# Editing a nanobody against a bacterial PIN domain protein

We began with a 124-residue nanobody modeled against a bacterial PIN domain-containing protein. Every structure and binding outcome here was computed, and none was checked by experiment.

Target: MGKKYLIDSNCIIDFCNGKLPAPARELFFAIEQPVISVITQIEVLGFEIAERKEEKLLNDFISIATILPLNLPVALKTIEIKKRARIKLPDAVIAATALHVNSILLTRNVSDFKHIAGLKLQNPWDL

Starting nanobody: QVQLQESGGGLVQAGGSLRLSCAASGRTDSINVMGWFRQAPGKEREFVAAILLSLGYTYDADSVKGRFAISRDNAKNTVYLQMNSLKPEDTAVYYCAANRLLSLRNPNNKYNYWGQGTQVTVSS

Numbering ran sequentially along each chain, without an antibody scheme. The nanobody sat mainly against the target's helices. From CDR2, Leu55 met target Cys16 and Leu57, while Tyr57 and Tyr59 lay around target Phe29. From CDR3, Leu104 and Arg105 also met Phe29, and Leu101 and Leu102 reached target Ile64.

## Trial 1: R100K and L102E

We first changed two CDR3 residues: Arg100, which grazed target Ile64, and Leu102, which rested against Phe61 and Ile64. The variant scored far below the start, and the model could not place it reliably. A charged glutamate probably suited that greasy patch poorly, though the edits were not separated.

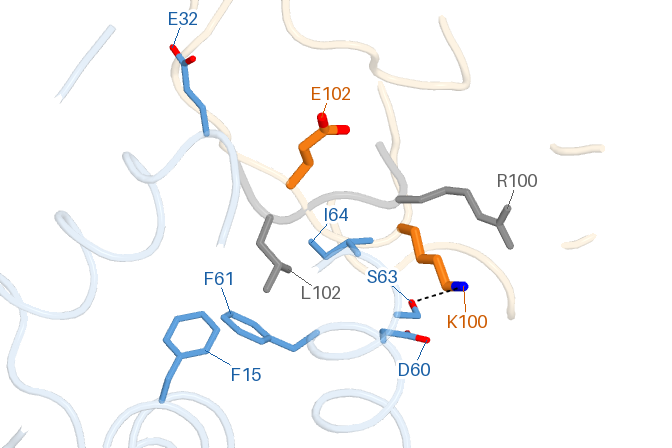
R100K and L102E near target Phe61 and Ile64, with old side chains gray, new ones orange and target residues blue. In every panel, a dashed line is a polar contact in that particular model; the text goes by what most predictions agree on, which may be fewer bonds.

## Trial 2: N99L

Asn99, in CDR3, had no lasting contact with the target. Leucine there was predicted to diminish binding, and no dependable pose emerged. Contacts did not explain this; perhaps the asparagine supported the loop's shape.

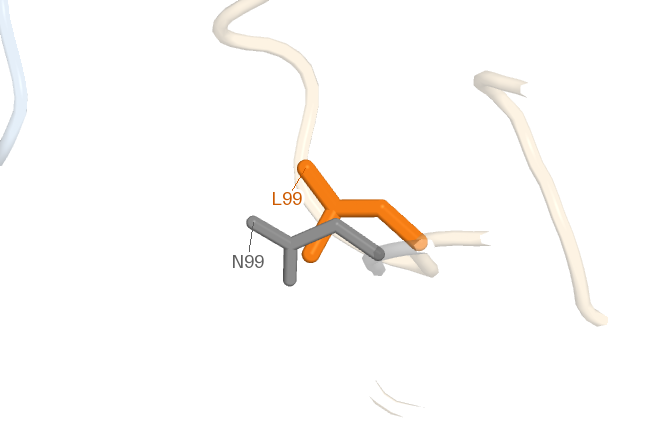
N99L, with no target residue near enough to draw.

## Trial 3: L102T and L104Y

In CDR3, Leu102 met target Phe61 and Ile64, and Leu104 met Phe29. With both replaced, predicted affinity decreased sharply, and the placement became uncertain. Threonine may have offered too little nonpolar surface, or tyrosine too much bulk.

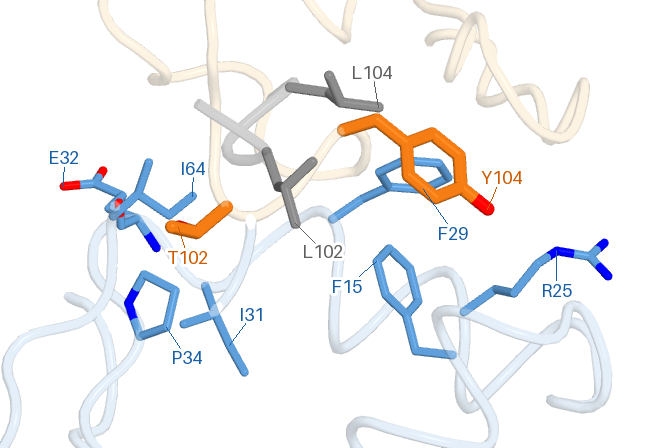
L102T and L104Y, laid onto the earlier pose, near target Phe15, Phe29 and Ile64.

## Trial 4: Y59F

This edit removed the hydroxyl from CDR2's Tyr59, which lay against target Glu26 and Phe29. The variant scored above the start and became the best design so far. Phe59 kept both partners and added Arg25, while binder Asn106 gained a hydrogen bond to target Glu32 and a few other contacts lapsed. The hydroxyl had shown no hydrogen bond to the target, so a plain ring probably nestled there more easily.

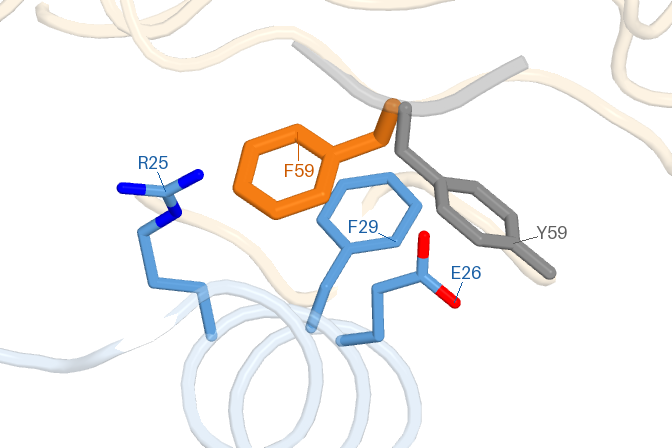
Y59F beside target Arg25, Glu26 and Phe29.

## Trial 5: L102Y

In the Y59F design, binder Leu102 leaned on target Phe15. Substituting tyrosine made the nanobody less likely to bind, by the model. Yet the ring reached Phe15, Leu57, Phe61 and Ile64. The hydrogen bond between binder Asn106 and target Glu32 disappeared, which may have offset the wider contact.

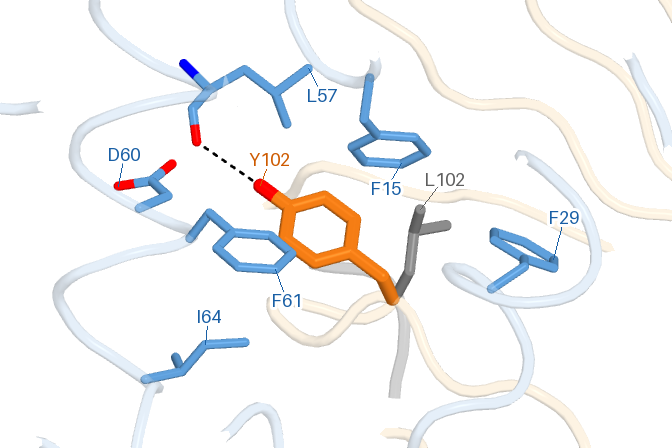
L102Y among target Phe15, Leu57, Phe61 and Ile64.

## Trial 6: Y57P

CDR2's Tyr57 touched target Phe15, Gly18 and Arg25 and hydrogen-bonded to the backbone of Gly18 and Lys19. Proline scored far below the best design so far, leaving no trustworthy pose. It removed the aromatic ring and constrained the backbone, and either could have unsettled CDR2.

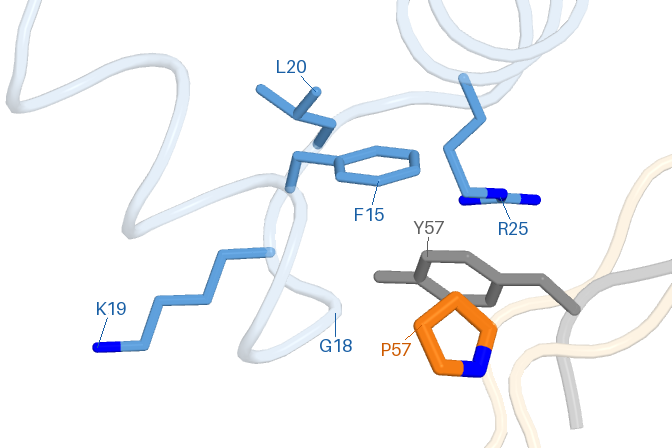
Y57P near target Phe15, Gly18, Lys19 and Arg25.

## Trial 7: Y57F and Y111N

Next we changed that same Tyr57, with its backbone hydrogen bonds, together with CDR3's Tyr111, which had no stable target contact. Predicted affinity increased, and both edits were carried forward. Phe57 stayed against target Gly18 and Arg25, while Asn111 made no lasting contact. The hydrogen bonds therefore looked dispensable, although neither edit could claim the gain alone.

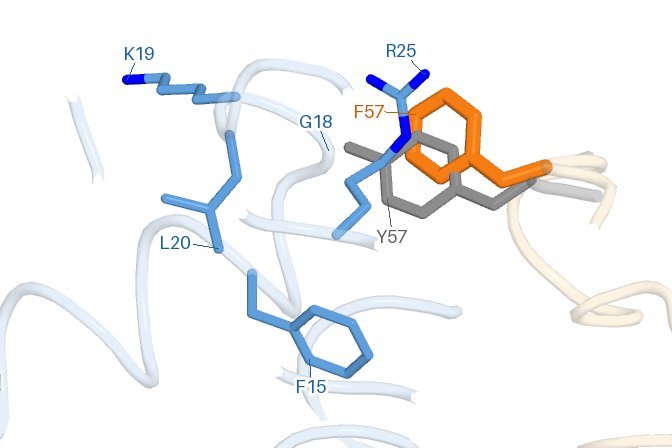
Y57F near target Gly18, Lys19 and Arg25.

## Trial 8: L55A

Leu55, in CDR2, covered target Cys16, Gly18 and Leu57. Trimming it to alanine was predicted to diminish binding. Ala55 only brushed Leu57, and CDR1 lost its hydrogen bonds to target Lys56. A methyl group was probably too short to cover this nonpolar patch.

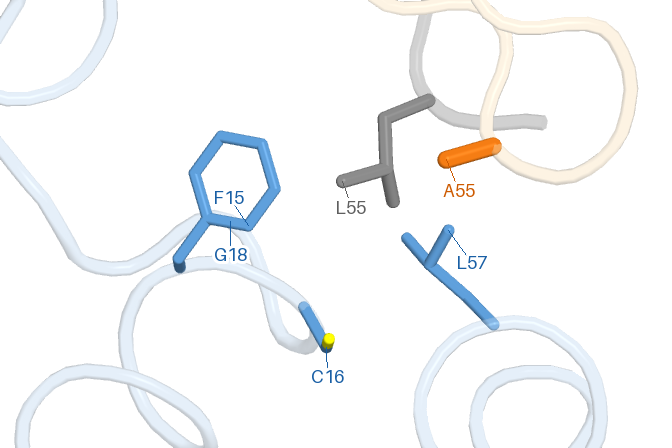
L55A near target Cys16, Gly18 and Leu57.

## Trial 9: L102Y and R105K

Binder Leu102 now touched target Phe15, Pro34 and Phe61, while Arg105 lay against Phe29 and formed a salt bridge with Glu26. Changing both made binding more likely, by the model, and gave a new best design so far.

Tyr102 met Phe15, Phe61 and Ile64, and Lys105 kept Phe29 without the salt bridge. Binder Leu55 and Phe57 closed onto target Phe15, and Ser103 hydrogen-bonded to the backbone of Phe29, while CDR1 released Lys56. Because L102Y alone had scored below an earlier design, any benefit from tyrosine apparently depended on the surrounding edits.

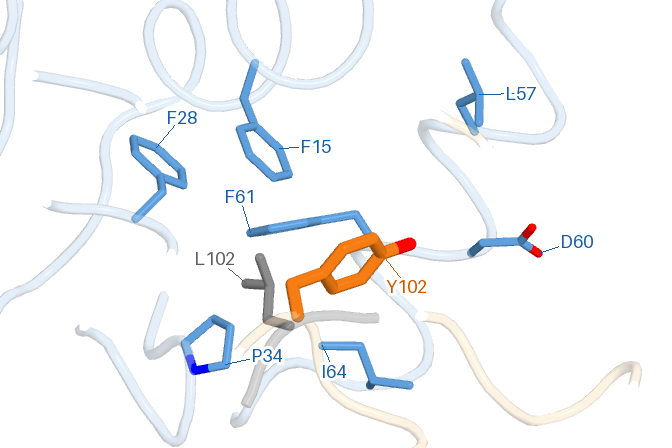
L102Y among target Phe15, Phe61 and Ile64.

## Trial 10: Y102L and N109Q

We returned Tyr102, which spanned target Phe15, Phe61 and Ile64, to leucine, and lengthened CDR3's Asn109, which skimmed Glu32. Predicted affinity decreased steeply. Gln109 settled against Glu32, but Leu102 missed Ile64, and binder Leu55 and Phe57 left Phe15. Looser nonpolar packing was a plausible cause, though the glutamine may have contributed.

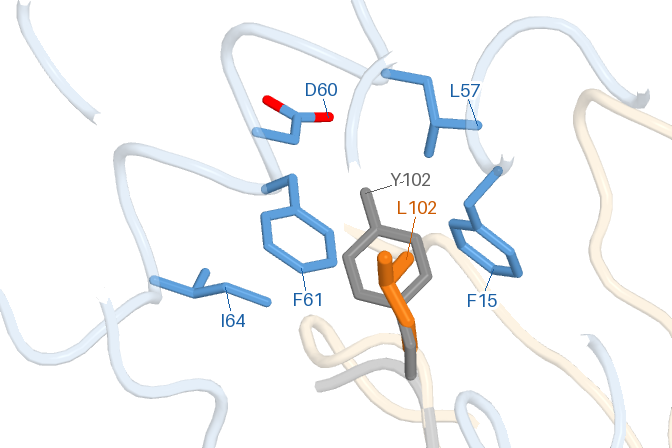
Y102L near target Phe15, Phe61 and Ile64.

## Trial 11: F57Y and Y102H

Both old rings touched target Phe15, with Phe57 also meeting Gly18 and Arg25, and Tyr102 meeting Phe61 and Ile64. The pair of edits scored well below the best design so far. Tyr57 hydrogen-bonded to the target backbone at Phe15, Gly18 and Lys19, and His102 did so at Phe28 and Ile31, but lost Ile64. The new bonds may not have repaid the cost of taking polar groups out of water.

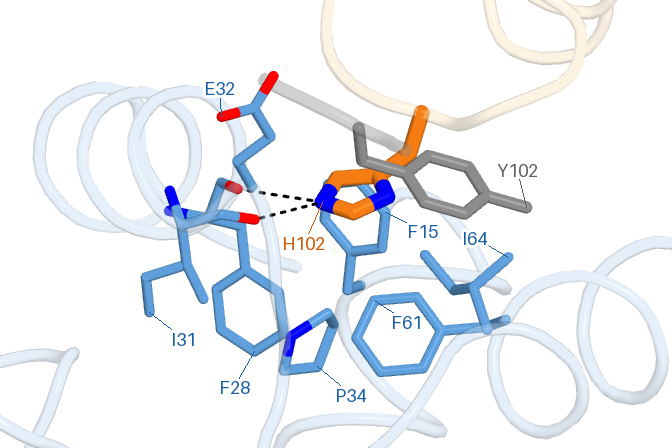
Y102H near target Phe15, Phe28, Ile31 and Phe61.

## Trial 12: F59Y and K105R

Two starting residues were restored, replacing Phe59, against target Arg25, Glu26 and Phe29, and Lys105, against Phe29. Together they were predicted to diminish binding. Each kept the same partners, but binder Leu52, Leu55 and Phe57 all lost target Phe15 as CDR1 regained hydrogen bonds. This fitted the earlier preference for Phe59, without isolating position 105.

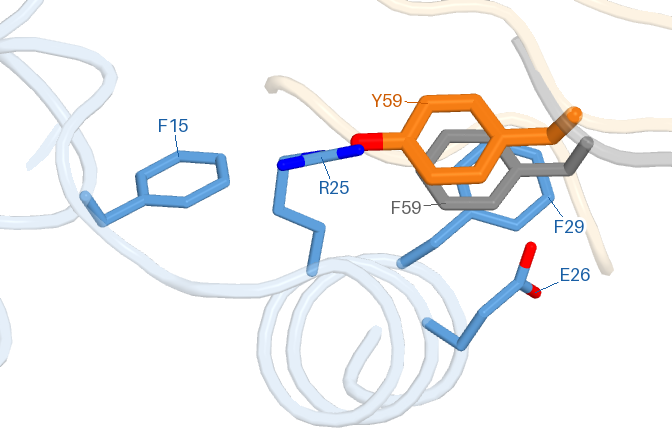
F59Y beside target Arg25, Glu26 and Phe29.

## Trial 13: S103D

CDR3's Ser103 hydrogen-bonded to the backbone of target Phe29. With aspartate, the nanobody was much less likely to bind, by the model. Asp103 made a backbone-to-backbone hydrogen bond with target Ile31, but its negative charge sat close to that of Glu32. Repulsion was the likely problem, and binder Leu52 and Leu55 also came away from Phe15.

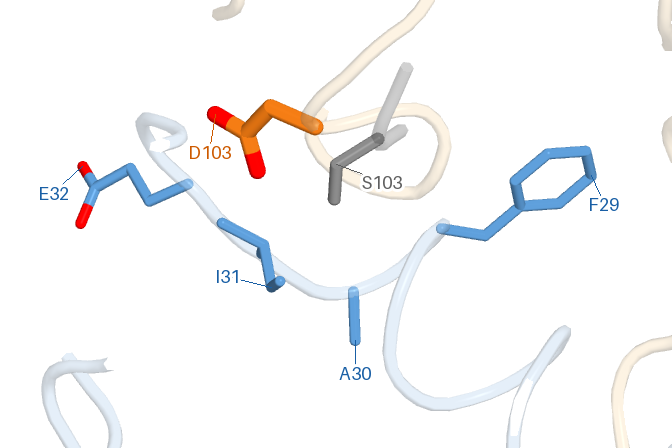
S103D near target Phe29, Ile31 and Glu32.

## Trial 14: A50Y and Y102V

We enlarged CDR2's Ala50, which touched target Phe29, and shrank Tyr102, which contacted Phe15, Phe61 and Ile64. The variant scored far below the best design so far, and its pose shifted. Tyr50 still met Phe29, but Val102 left all three partners for Glu32. Crowding at one position or a gap at the other could have moved the nanobody.

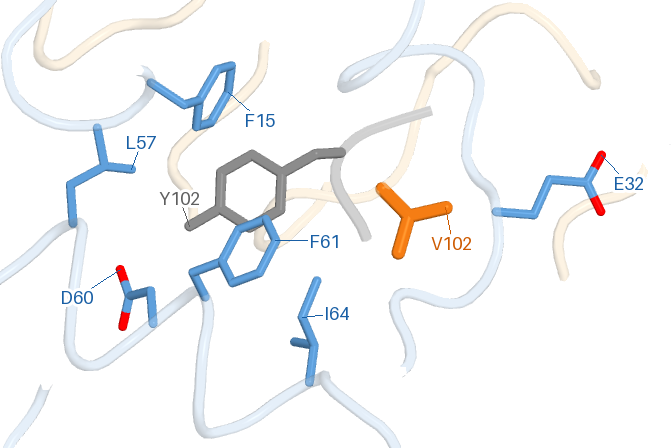
Y102V near target Phe15, Glu32, Phe61 and Ile64.

## Trial 15: Y102S and S103A

These edits took away Tyr102's ring, set against target Phe15, Phe61 and Ile64, and Ser103's hydroxyl, at the backbone of Phe29. Predicted affinity decreased greatly. Ser102 only skimmed Glu32, Pro34 and Ile64, while Ala103 rested on Glu32. Losing the nonpolar cover, the hydrogen bond or both probably accounted for the drop.

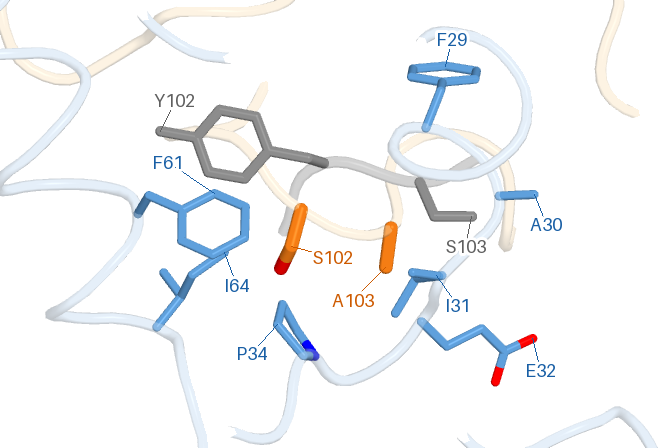
Y102S and S103A near target Phe29, Glu32, Phe61 and Ile64.

## What this target wanted

The best design overall came from trial 9 and carried Y57F, Y59F, L102Y, R105K and Y111N. It scored far above the start, with a confidently predicted interface.

Final nanobody: QVQLQESGGGLVQAGGSLRLSCAASGRTDSINVMGWFRQAPGKEREFVAAILLSLGFTFDADSVKGRFAISRDNAKNTVYLQMNSLKPEDTAVYYCAANRLYSLKNPNNKNNYWGQGTQVTVSS

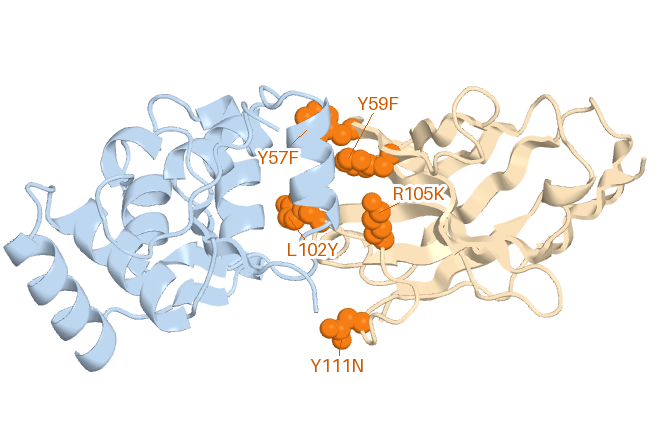
The final complex, with the target pale blue, the binder pale orange and side chains differing from the start as orange spheres.

The predictions favored nonpolar cover around two target phenylalanines. Phe15 was enclosed by binder Leu52, Leu55, Phe57 and Tyr102. Phe29 was surrounded by framework Phe47 along with Ala50, Phe59, Leu104 and Lys105. At the target's neighboring loop, binder Asn106 hydrogen-bonded to Glu32.

On the binder, the model preferred leucine over alanine at 55, phenylalanine at 59, and an aromatic ring at 57, where the hydroxyl seemed unnecessary. At 102 it favored a large ring reaching target Phe61 and Ile64, though tyrosine came out ahead only alongside other edits. Position 103 suited a small, neutral hydrogen-bond donor, and Asn99 was better left in place.

The predictions argued against proline at binder position 57 and a negative charge at 103, beside target Glu32. Small or charged residues at 102 also fared poorly, although always in paired edits. Extra hydrogen bonds did not make up for thinner cover over target Phe15.